# Substitutions in a nanobody against a BolA family protein

The target is a transcriptional regulator of the BolA protein family, from Gammaproteobacteria.

Target sequence: MSNSRVERIQATINTALQPDFLDIIDDSQAHAGDPGAQNGAGHYVVSIVSKQFVGCSMVQRHRLVYDALASFMPTEIHALRIKALTPDEKALKA

Starting nanobody, numbered sequentially along the chain: EVQLVESGGGVVQPGRSLRLSCAASGFTFSDAFMHWVRQAPGKGLEWIGNILGPRFRAYNPSLKSLVTISRDDSTNTLYLQMNSLRAEDTAIYYCARVNNPDYIPFGADAEFDSWGKGTLVTVSS

Modelled complex:
């Protein structure tokens, strides 16, 4: 029943942003000495492709992700890096 | 040029409330991830909380019941409301901006690119 923190983050983002692609990297090992890591909070990299980013500036895309994950902060997520693309932008990089 | 100017500090008695302001200029305030931090005498920086856009707020859990962060994008002003002040809340209070939206650590280890000069709050009976 209990899911890992990554699985809970994935479920939350899937519900809020309905992404075409979602990958979450737990980068906490690289930051184990940070003050936030002592409380069990982690460092995450979120790579997300969503149609909801169409027409959004990078700031607006970040805002959408932060709004979705607000309940995890700061106690579960100490730092968050976001790579947010539209489906068209993802296709151009491929 | 980026400027952040805190105001509203002073001497207050324990149990009182105080609202601090931060006037911002030189950047698009409505797009910025803004923070409040403080430094008590002889101590390191303590992160109070942050705010992004109309909905996102996060607070230091030890302070969450005592503080509220708000913003007025029409006047480019950031606010910190502090309630039930105690002697241990004596500190210099700073507003700060993070310029890199791709990576925003919460807490005192954030890399703030712009700081105000601070406003001193002294809680003394």
């Amino acid at each position: 029943m209990s899911n890992s923190r990554v699985e809970r983050i994935q479920a939350t983002i899937n519900t809020a942003l309905q992404p075409d692609f979602l990958d979450i990297i737990d980068d906490s090992q690289a930051h184990a000495g940070d003050p936030g890591a002592q409380n069990g909070a982690g460092h995450y990299v979120v790579s997300i492709v969503s149609k909801q980013f169409v027409g959004c500036s990078m700031v607006q895309r970040h805002r959408l992700v932060y709004d979705a994950l607000a309940s995890f902060m700061p106690t579960e997520i100490h730092a968050l890096r976001i790579k947010a693309l539209t489906p068209d932008e993802k296709a151009l990089k491929a | 040029e980026v400027q952040l100017v805190e105001s509203g500090g002073g001497v207050v008695q324990p149990g009182r409330s105080l609202r601090l302001s931060c006037a911002a200029s030189g950047f698009t305030f409505s797009d910025a991830f803004m923070h409040w931090v403080r430094q008590a005498p002889g101590k390191g920086l303590e992160w109070i909380g942050n705010i992004l856009g109309p909905r996102f707020r996060a607070y230091n859990p030890s302070l969450k019941s005592l503080v509220t962060i708000s913003r007025d994008d029409s006047t480019n002003t950031l606010y910190l409301q502090m309630n039930s002040l105690r002697a241990e809340d004596t500190a210099i209070y700073y507003c700060a901006r993070v310029n890199n939206p791709d990576y925003i650590p919460f807490g005192a280890d954030a890399e703030f690119d712009s700081w105000g000069k601070g406003t001193l709050v002294t809680v003394s009976s």

Every structure and every change in binding here comes from prediction, not measurement.

Trial 1. Q: Good or bad for binding: histidine in place of Tyr103 and alanine in place of Phe106, both in the binder's CDR3 loop? A: Very bad, by prediction. In the starting design, Tyr103 hydrogen-bonds to target His43 and lies against Ala79 and Arg81, while Phe106 nestles among target Tyr66, Met73, Pro74 and His78. The variant cannot be placed reliably on the target. Lost aromatic packing is a likely cause, though this trial cannot separate the substitutions.

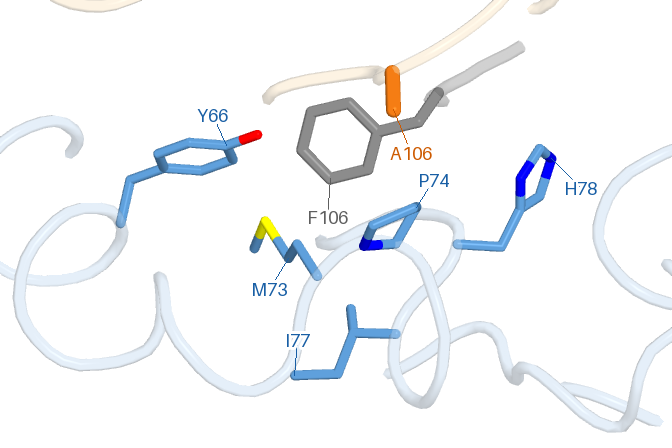
Alanine in place of Phe106, with the old side chain gray, the new one orange, and target residues including Tyr66, Met73 and His78 blue. These views use one predicted model apiece and draw its polar contacts as dashes; the text goes by what most predictions agree on, which may be fewer bonds.

Trial 2. Q: Does binding survive tryptophan in place of Leu52, in CDR2, and glutamate in place of Tyr103 intact? A: No, it is predicted to weaken. Leu52 rests against Arg63 and Tyr66 on a target helix, and no dependable complex emerges after the change. Tryptophan may crowd that helix, or glutamate may replace the tyrosine ring poorly.

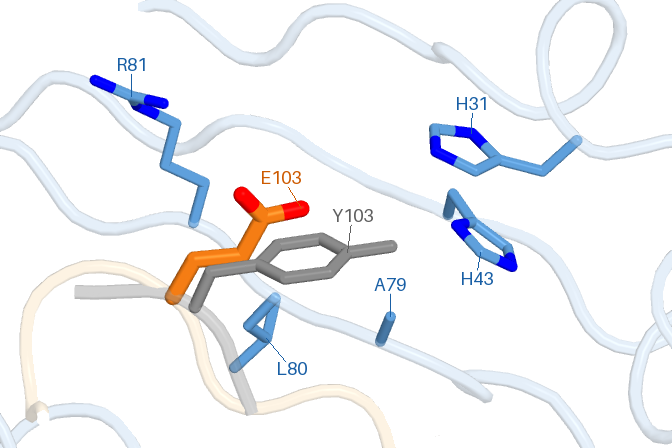
Glutamate in place of Tyr103, near target His43, Ala79 and Arg81.

Trial 3. Q: Does leucine in place of Phe106 leave binding better or worse than in the current lead, still the starting design? A: Far worse, in the model, with no trustworthy binding arrangement. Leucine is hydrophobic too, so the patch around target Tyr66 and Met73 seems to need the size or flat face of a ring.

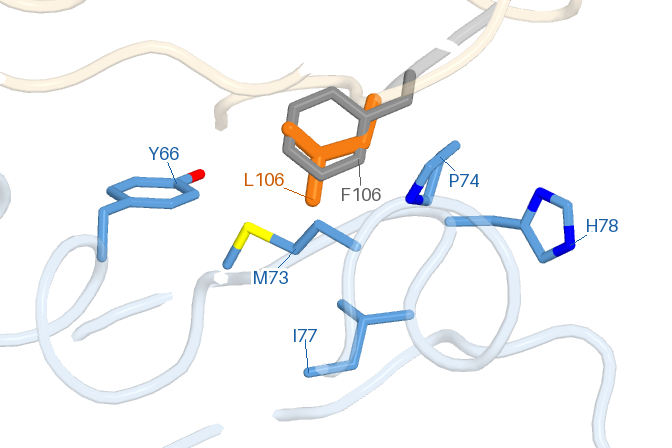
Leucine in place of Phe106, near target Tyr66, Met73 and Pro74.

Trial 4. Q: Does glycine in place of Ser30, in CDR1, help or harm binding? A: Neither, really, as predicted. A hydrogen bond from the binder's backbone to target Arg63 gives way to a glancing contact, suggesting that the bond contributes little. Serine stays.

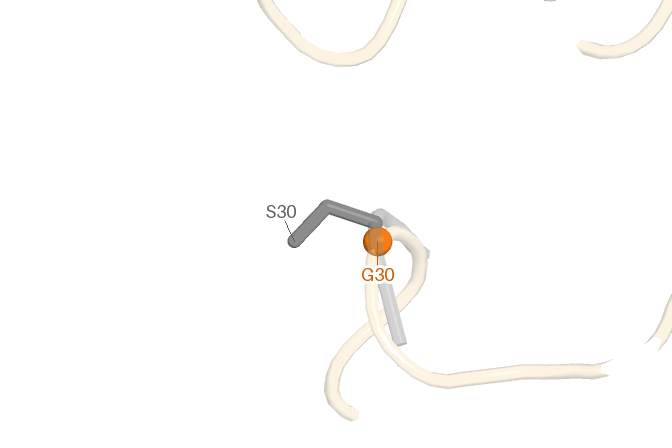
Glycine in place of Ser30, with no target residue close enough to draw.

Trial 5. Q: Does the variant with threonine in place of Phe106 bind more tightly than the current lead? A: No, it is predicted to bind far less tightly, and its position on the target is uncertain. Small, polar threonine probably cannot cover the surface that phenylalanine spans from target Tyr66 to His78.

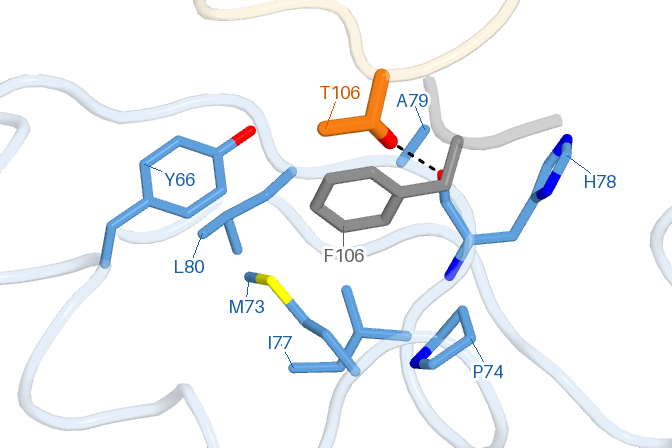
Threonine in place of Phe106, near target Tyr66, Met73 and His78.

Trial 6. Q: Good or bad for binding: serine in place of Asp31, in CDR1? A: Very bad, the prediction says. Aspartate sits against target Val59, and the serine variant finds no convincing fit. That modest contact does not explain so large a loss.

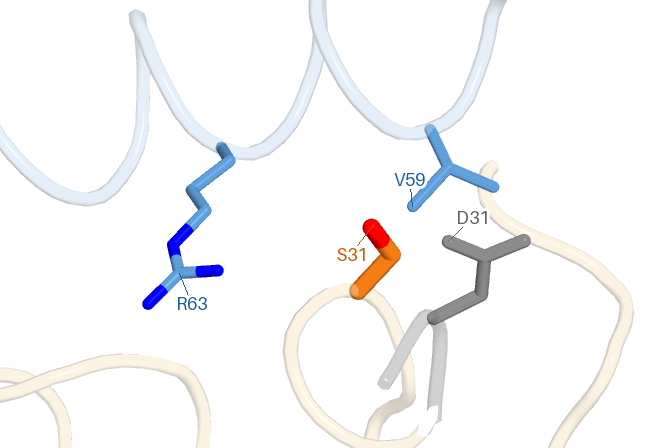
Serine in place of Asp31, near target Val59 and Arg63.

Trial 7. Q: Does binding survive leucine in place of Pro101, in CDR3? A: Yes, and it is predicted to improve. Leucine keeps the backbone hydrogen bond to target His62 and adds packing against Val59 and His62, while binder Pro105 comes to rest on target His78. The longer hydrophobic side chain appears to reach helix surface that proline leaves uncovered. This becomes the current lead.

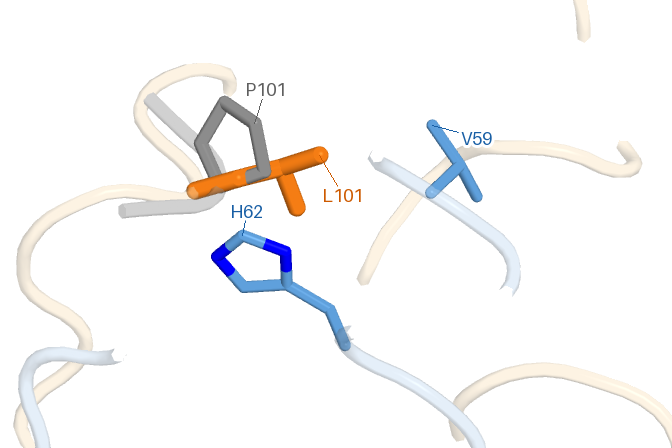
Leucine in place of Pro101, near target Val59 and His62.

Trial 8. Q: Is binding better or worse with tryptophan in place of Ser30? A: Worse, as computed. The backbone hydrogen bond to target Arg63 persists, and the large ring gains no packing. The contacts give no clear reason for the decline.

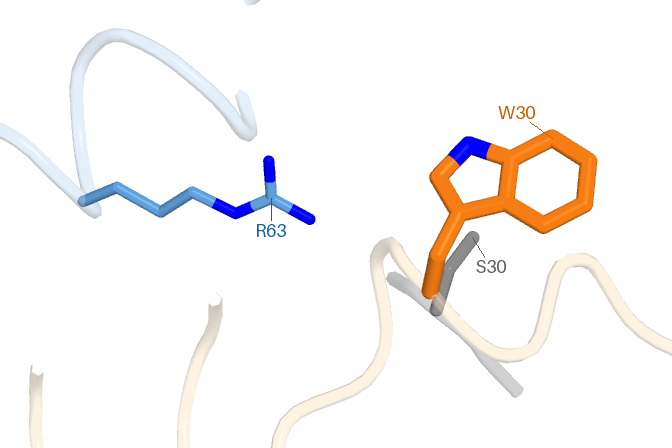
Tryptophan in place of Ser30, near target Arg63.

Trial 9. Q: Does valine in place of Asp31 help or harm binding? A: It harms predicted binding severely. In the current lead, Asp31 touches target Val59 and also forms a salt bridge with Arg63; with valine, no reliable complex is found. Since polar serine and hydrophobic valine both fare badly, aspartate's charge or shape may matter here.

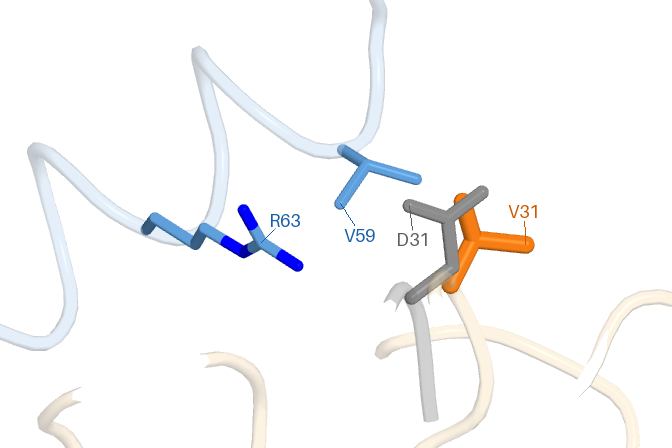
Valine in place of Asp31, near target Val59 and Arg63.

Trial 10. Q: Does tyrosine in place of Phe33, in CDR1, make the binder hold more tightly? A: No, far less tightly, by prediction. Phe33 leans on target Tyr66, whereas the variant has no well-defined placement. Tyrosine adds only a hydroxyl, so this spot may lack room or a hydrogen-bond partner for it.

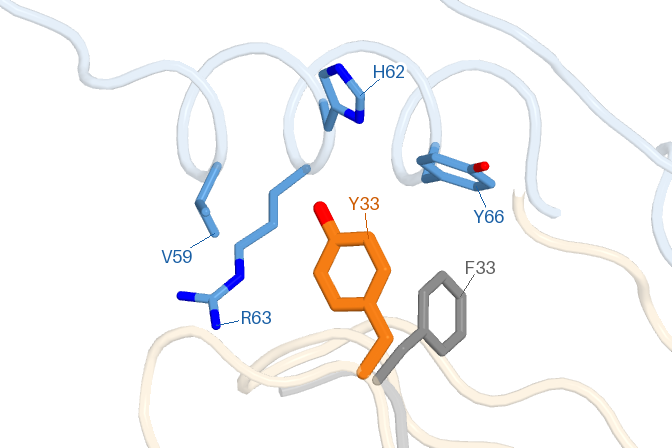
Tyrosine in place of Phe33, near target His62, Arg63 and Tyr66.

Trial 11. Q: Good or bad for binding: arginine in place of Pro105, in CDR3? A: Very good, in the model. Where proline simply rests on target His78, arginine forms a salt bridge with target Asp34, hydrogen-bonds to His43 and lies against Ala79. Binder Asp102 also gains contacts with target His62 and Ile82. A long, positive side chain seems well suited to reaching the aspartate on that target loop. The current lead now carries Leu101 and Arg105.

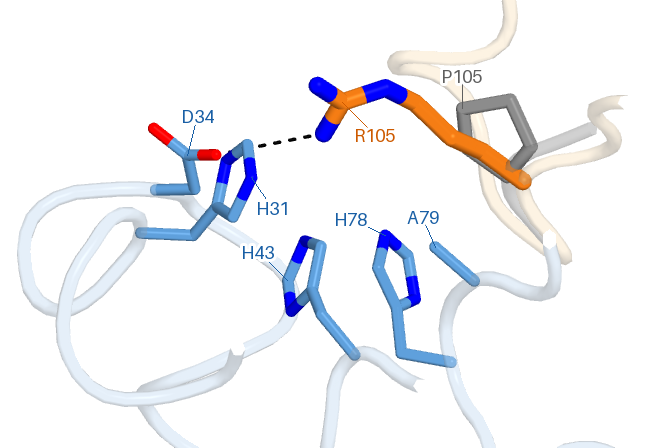
Arginine in place of Pro105, near target Asp34, His43 and Ala79.

Trial 12. Q: Does binding stay intact with tyrosine in place of Leu52 and aspartate in place of Tyr59, both in CDR2? A: No, it is expected to weaken. Tyr52 keeps leucine's contacts with target Arg63 and Tyr66, adds His62 and hydrogen-bonds to the backbone of target Val59. Binder position 59 only grazes target Pro74 either way. Binder Asp102 trades its packing and backbone bond with target His62 for a side-chain hydrogen bond. Added contacts do not guarantee a gain, and neither substitution can be blamed alone.

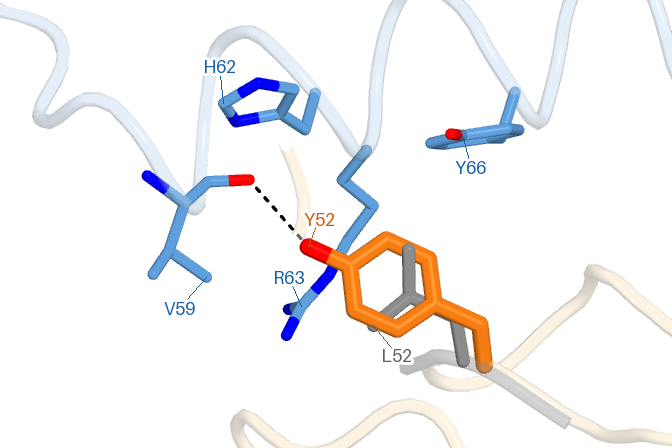
Tyrosine in place of Leu52, near target Val59, His62, Arg63 and Tyr66.

Trial 13. Q: Do asparagine in place of Tyr103 and alanine in place of Phe106 leave binding better or worse? A: Far worse, as predicted. In the current lead, Tyr103 lies along the target strand from Ala79 to Arg81, and Phe106 covers the patch around target Met73. Without the two rings, no credible fit remains. Judging by the single substitutions, losing Phe106 could be enough.

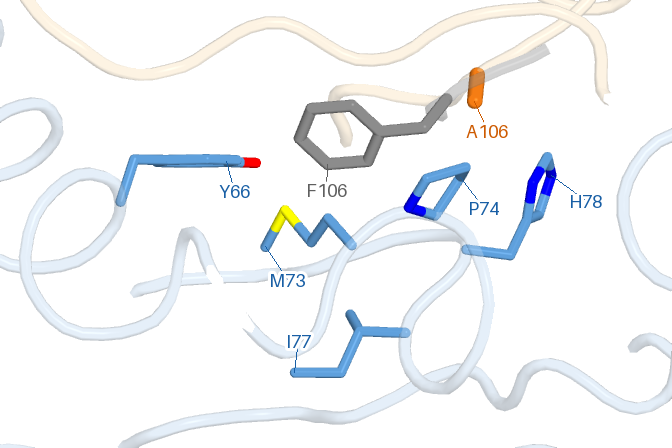
Alanine in place of Phe106, near target Tyr66, Met73 and Pro74.

Trial 14. Q: Does aspartate in place of Gly53, in CDR2, help or harm binding? A: It does great harm to computed binding. Glycine just brushes target Arg63, but aspartate puts a negative charge beside target Asp67, making repulsion the likely cause. Binder Asp102 also rearranges against target His62, as in trial 12.

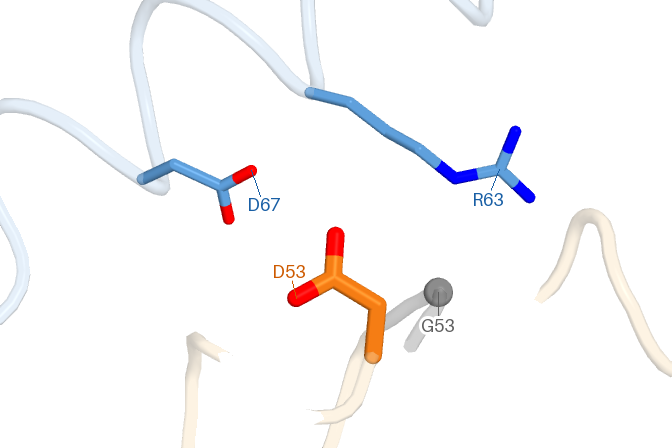
Aspartate in place of Gly53, near target Arg63 and Asp67.

Trial 15. Q: Does the variant with glutamate in place of Asp102 and tyrosine in place of Phe112, both in CDR3, bind more tightly? A: Yes, more tightly, according to the prediction. Glu102 keeps the backbone pairing with target Ile82 but gives up His62, and position 112 has no lasting target contact before or after. Binder Ser30 and Asp31 lose their bonds to target Arg63, and Phe106 loses its packing on target His78. These contacts do not explain the gain, and neither substitution can claim it alone. Both join the current lead.

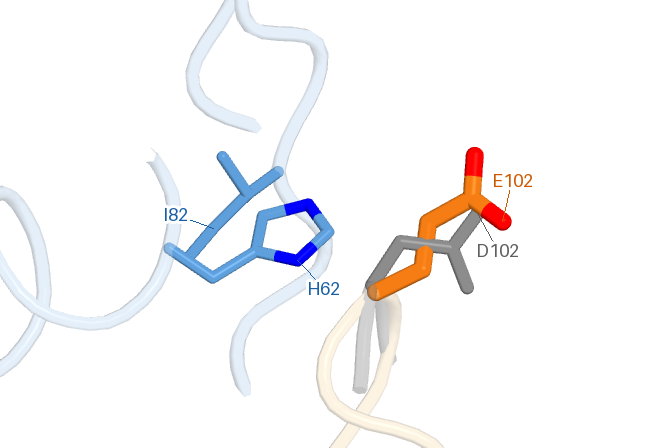
Glutamate in place of Asp102, near target His62 and Ile82.

Trial 16. Q: Good or bad for binding: asparagine in place of Leu101 and serine in place of Arg105? A: Very bad, as modelled. Asparagine makes a backbone hydrogen bond to target His62 but lacks leucine's packing on Val59 and His62. Serine loses the salt bridge to target Asp34 and only skims His78 and Ala79. Binder Asp31, Leu52 and Ala58 also lose contacts, although Phe106 regains packing on target His78. Both substitutions plausibly contribute.

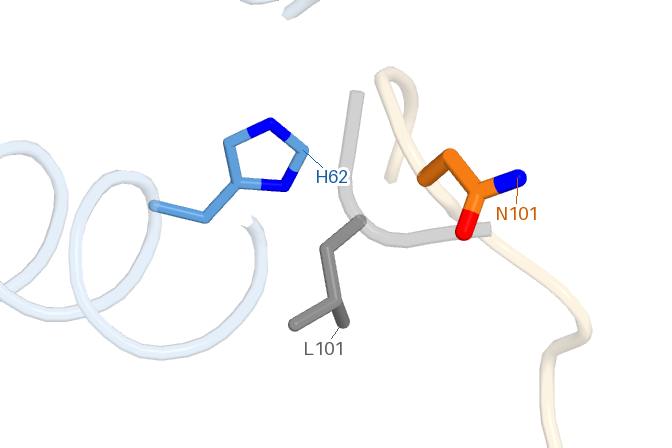
Asparagine in place of Leu101, near target His62, with the old binder laid onto the new pose.

Trial 17. Q: Does binding survive arginine in place of Tyr103? A: Yes, it is predicted to stay about the same. Arginine gives up packing on target Ala79 and Leu80 but still lies against Arg81, despite their like charges. Its long chain and flat tip may partly stand in for the ring. The current lead keeps tyrosine.

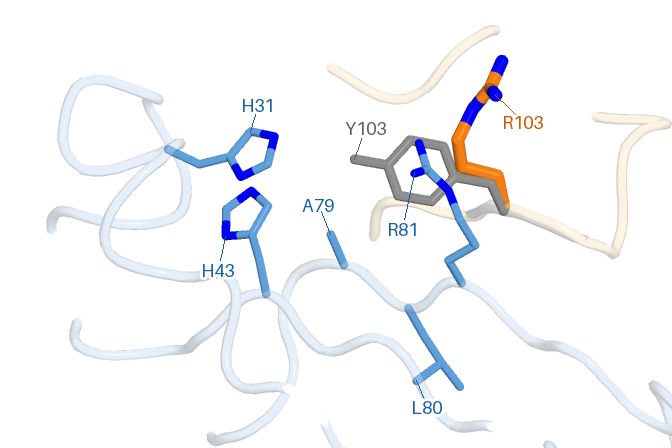
Arginine in place of Tyr103, near target Ala79, Leu80 and Arg81.

Trial 18. Q: Is binding better or worse with tyrosine in place of Phe56, in CDR2? A: Far worse, by prediction. Either ring contacts target Tyr66, Ala70 and Met73, but binder Phe106 now loses its packing on target Tyr66, while Ser30 regains its bond to target Arg63. The hydroxyl may unsettle the hydrophobic cluster that both phenylalanines share.

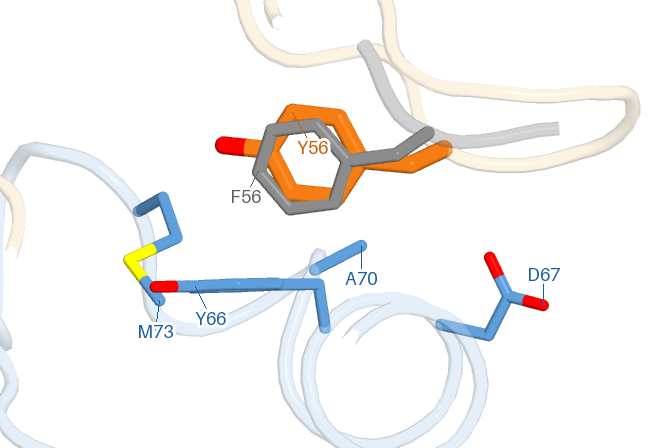
Tyrosine in place of Phe56, near target Tyr66, Ala70 and Met73.

Trial 19. Q: Does tryptophan in place of Tyr103 help or harm binding? A: It harms predicted binding. The larger ring keeps the strand contacts and also reaches target Asp27, His31, His43, Tyr44 and Val45. However, binder Glu102 exchanges its backbone pairing with target Ile82 for a salt bridge to Arg81, and Leu101 loses its hold on target Val59 and Tyr66. The extra bulk probably shifts the loop at its neighbours' expense.

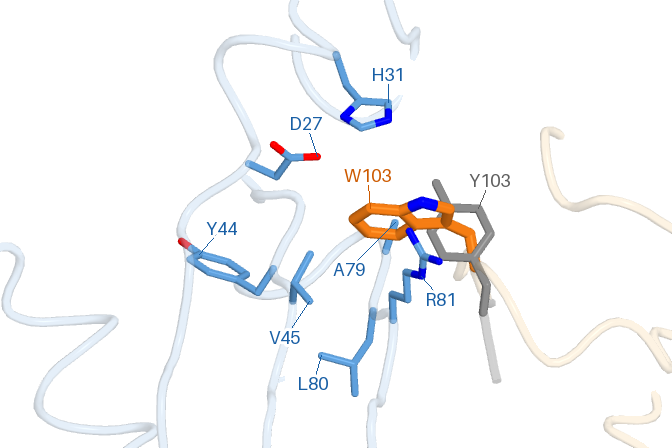
Tryptophan in place of Tyr103, near target Asp27, His31, Tyr44 and Arg81.

The best design overall comes from trial 15, with leucine in place of Pro101, glutamate in place of Asp102, arginine in place of Pro105 and tyrosine in place of Phe112. It is predicted to bind far better than the starting nanobody, and its interface is modelled with confidence.

Final sequence: EVQLVESGGGVVQPGRSLRLSCAASGFTFSDAFMHWVRQAPGKGLEWIGNILGPRFRAYNPSLKSLVTISRDDSTNTLYLQMNSLRAEDTAIYYCARVNNLEYIRFGADAEYDSWGKGTLVTVSS

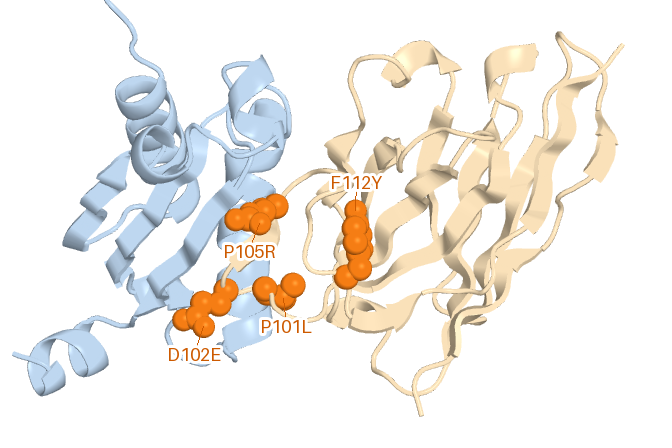
The whole final complex, with the target pale blue, the binder pale orange and the side chains that differ from the start as orange spheres.

The predictions favor a binder that covers the target's Tyr66, Ala70, Met73 and Pro74 with hydrophobic side chains: phenylalanines at binder positions 33, 56 and 106, supported by Leu52. Alongside them, the CDR3 backbone pairs with target His78, Leu80 and Ile82. The clearest gains come from hydrophobic leucine at 101, against target Val59 and His62, and long, positive arginine at 105, reaching target Asp34. Binder Asp31 is worth keeping, position 103 accepts tyrosine or arginine, and Glu102 and Tyr112 are supported only as a pair.

The same predictions argue against shrinking the binder's Phe106, adding a hydroxyl to Phe33 or Phe56, placing a negative charge at 53 beside target Asp67, or putting bulky tryptophan at 30 or 103.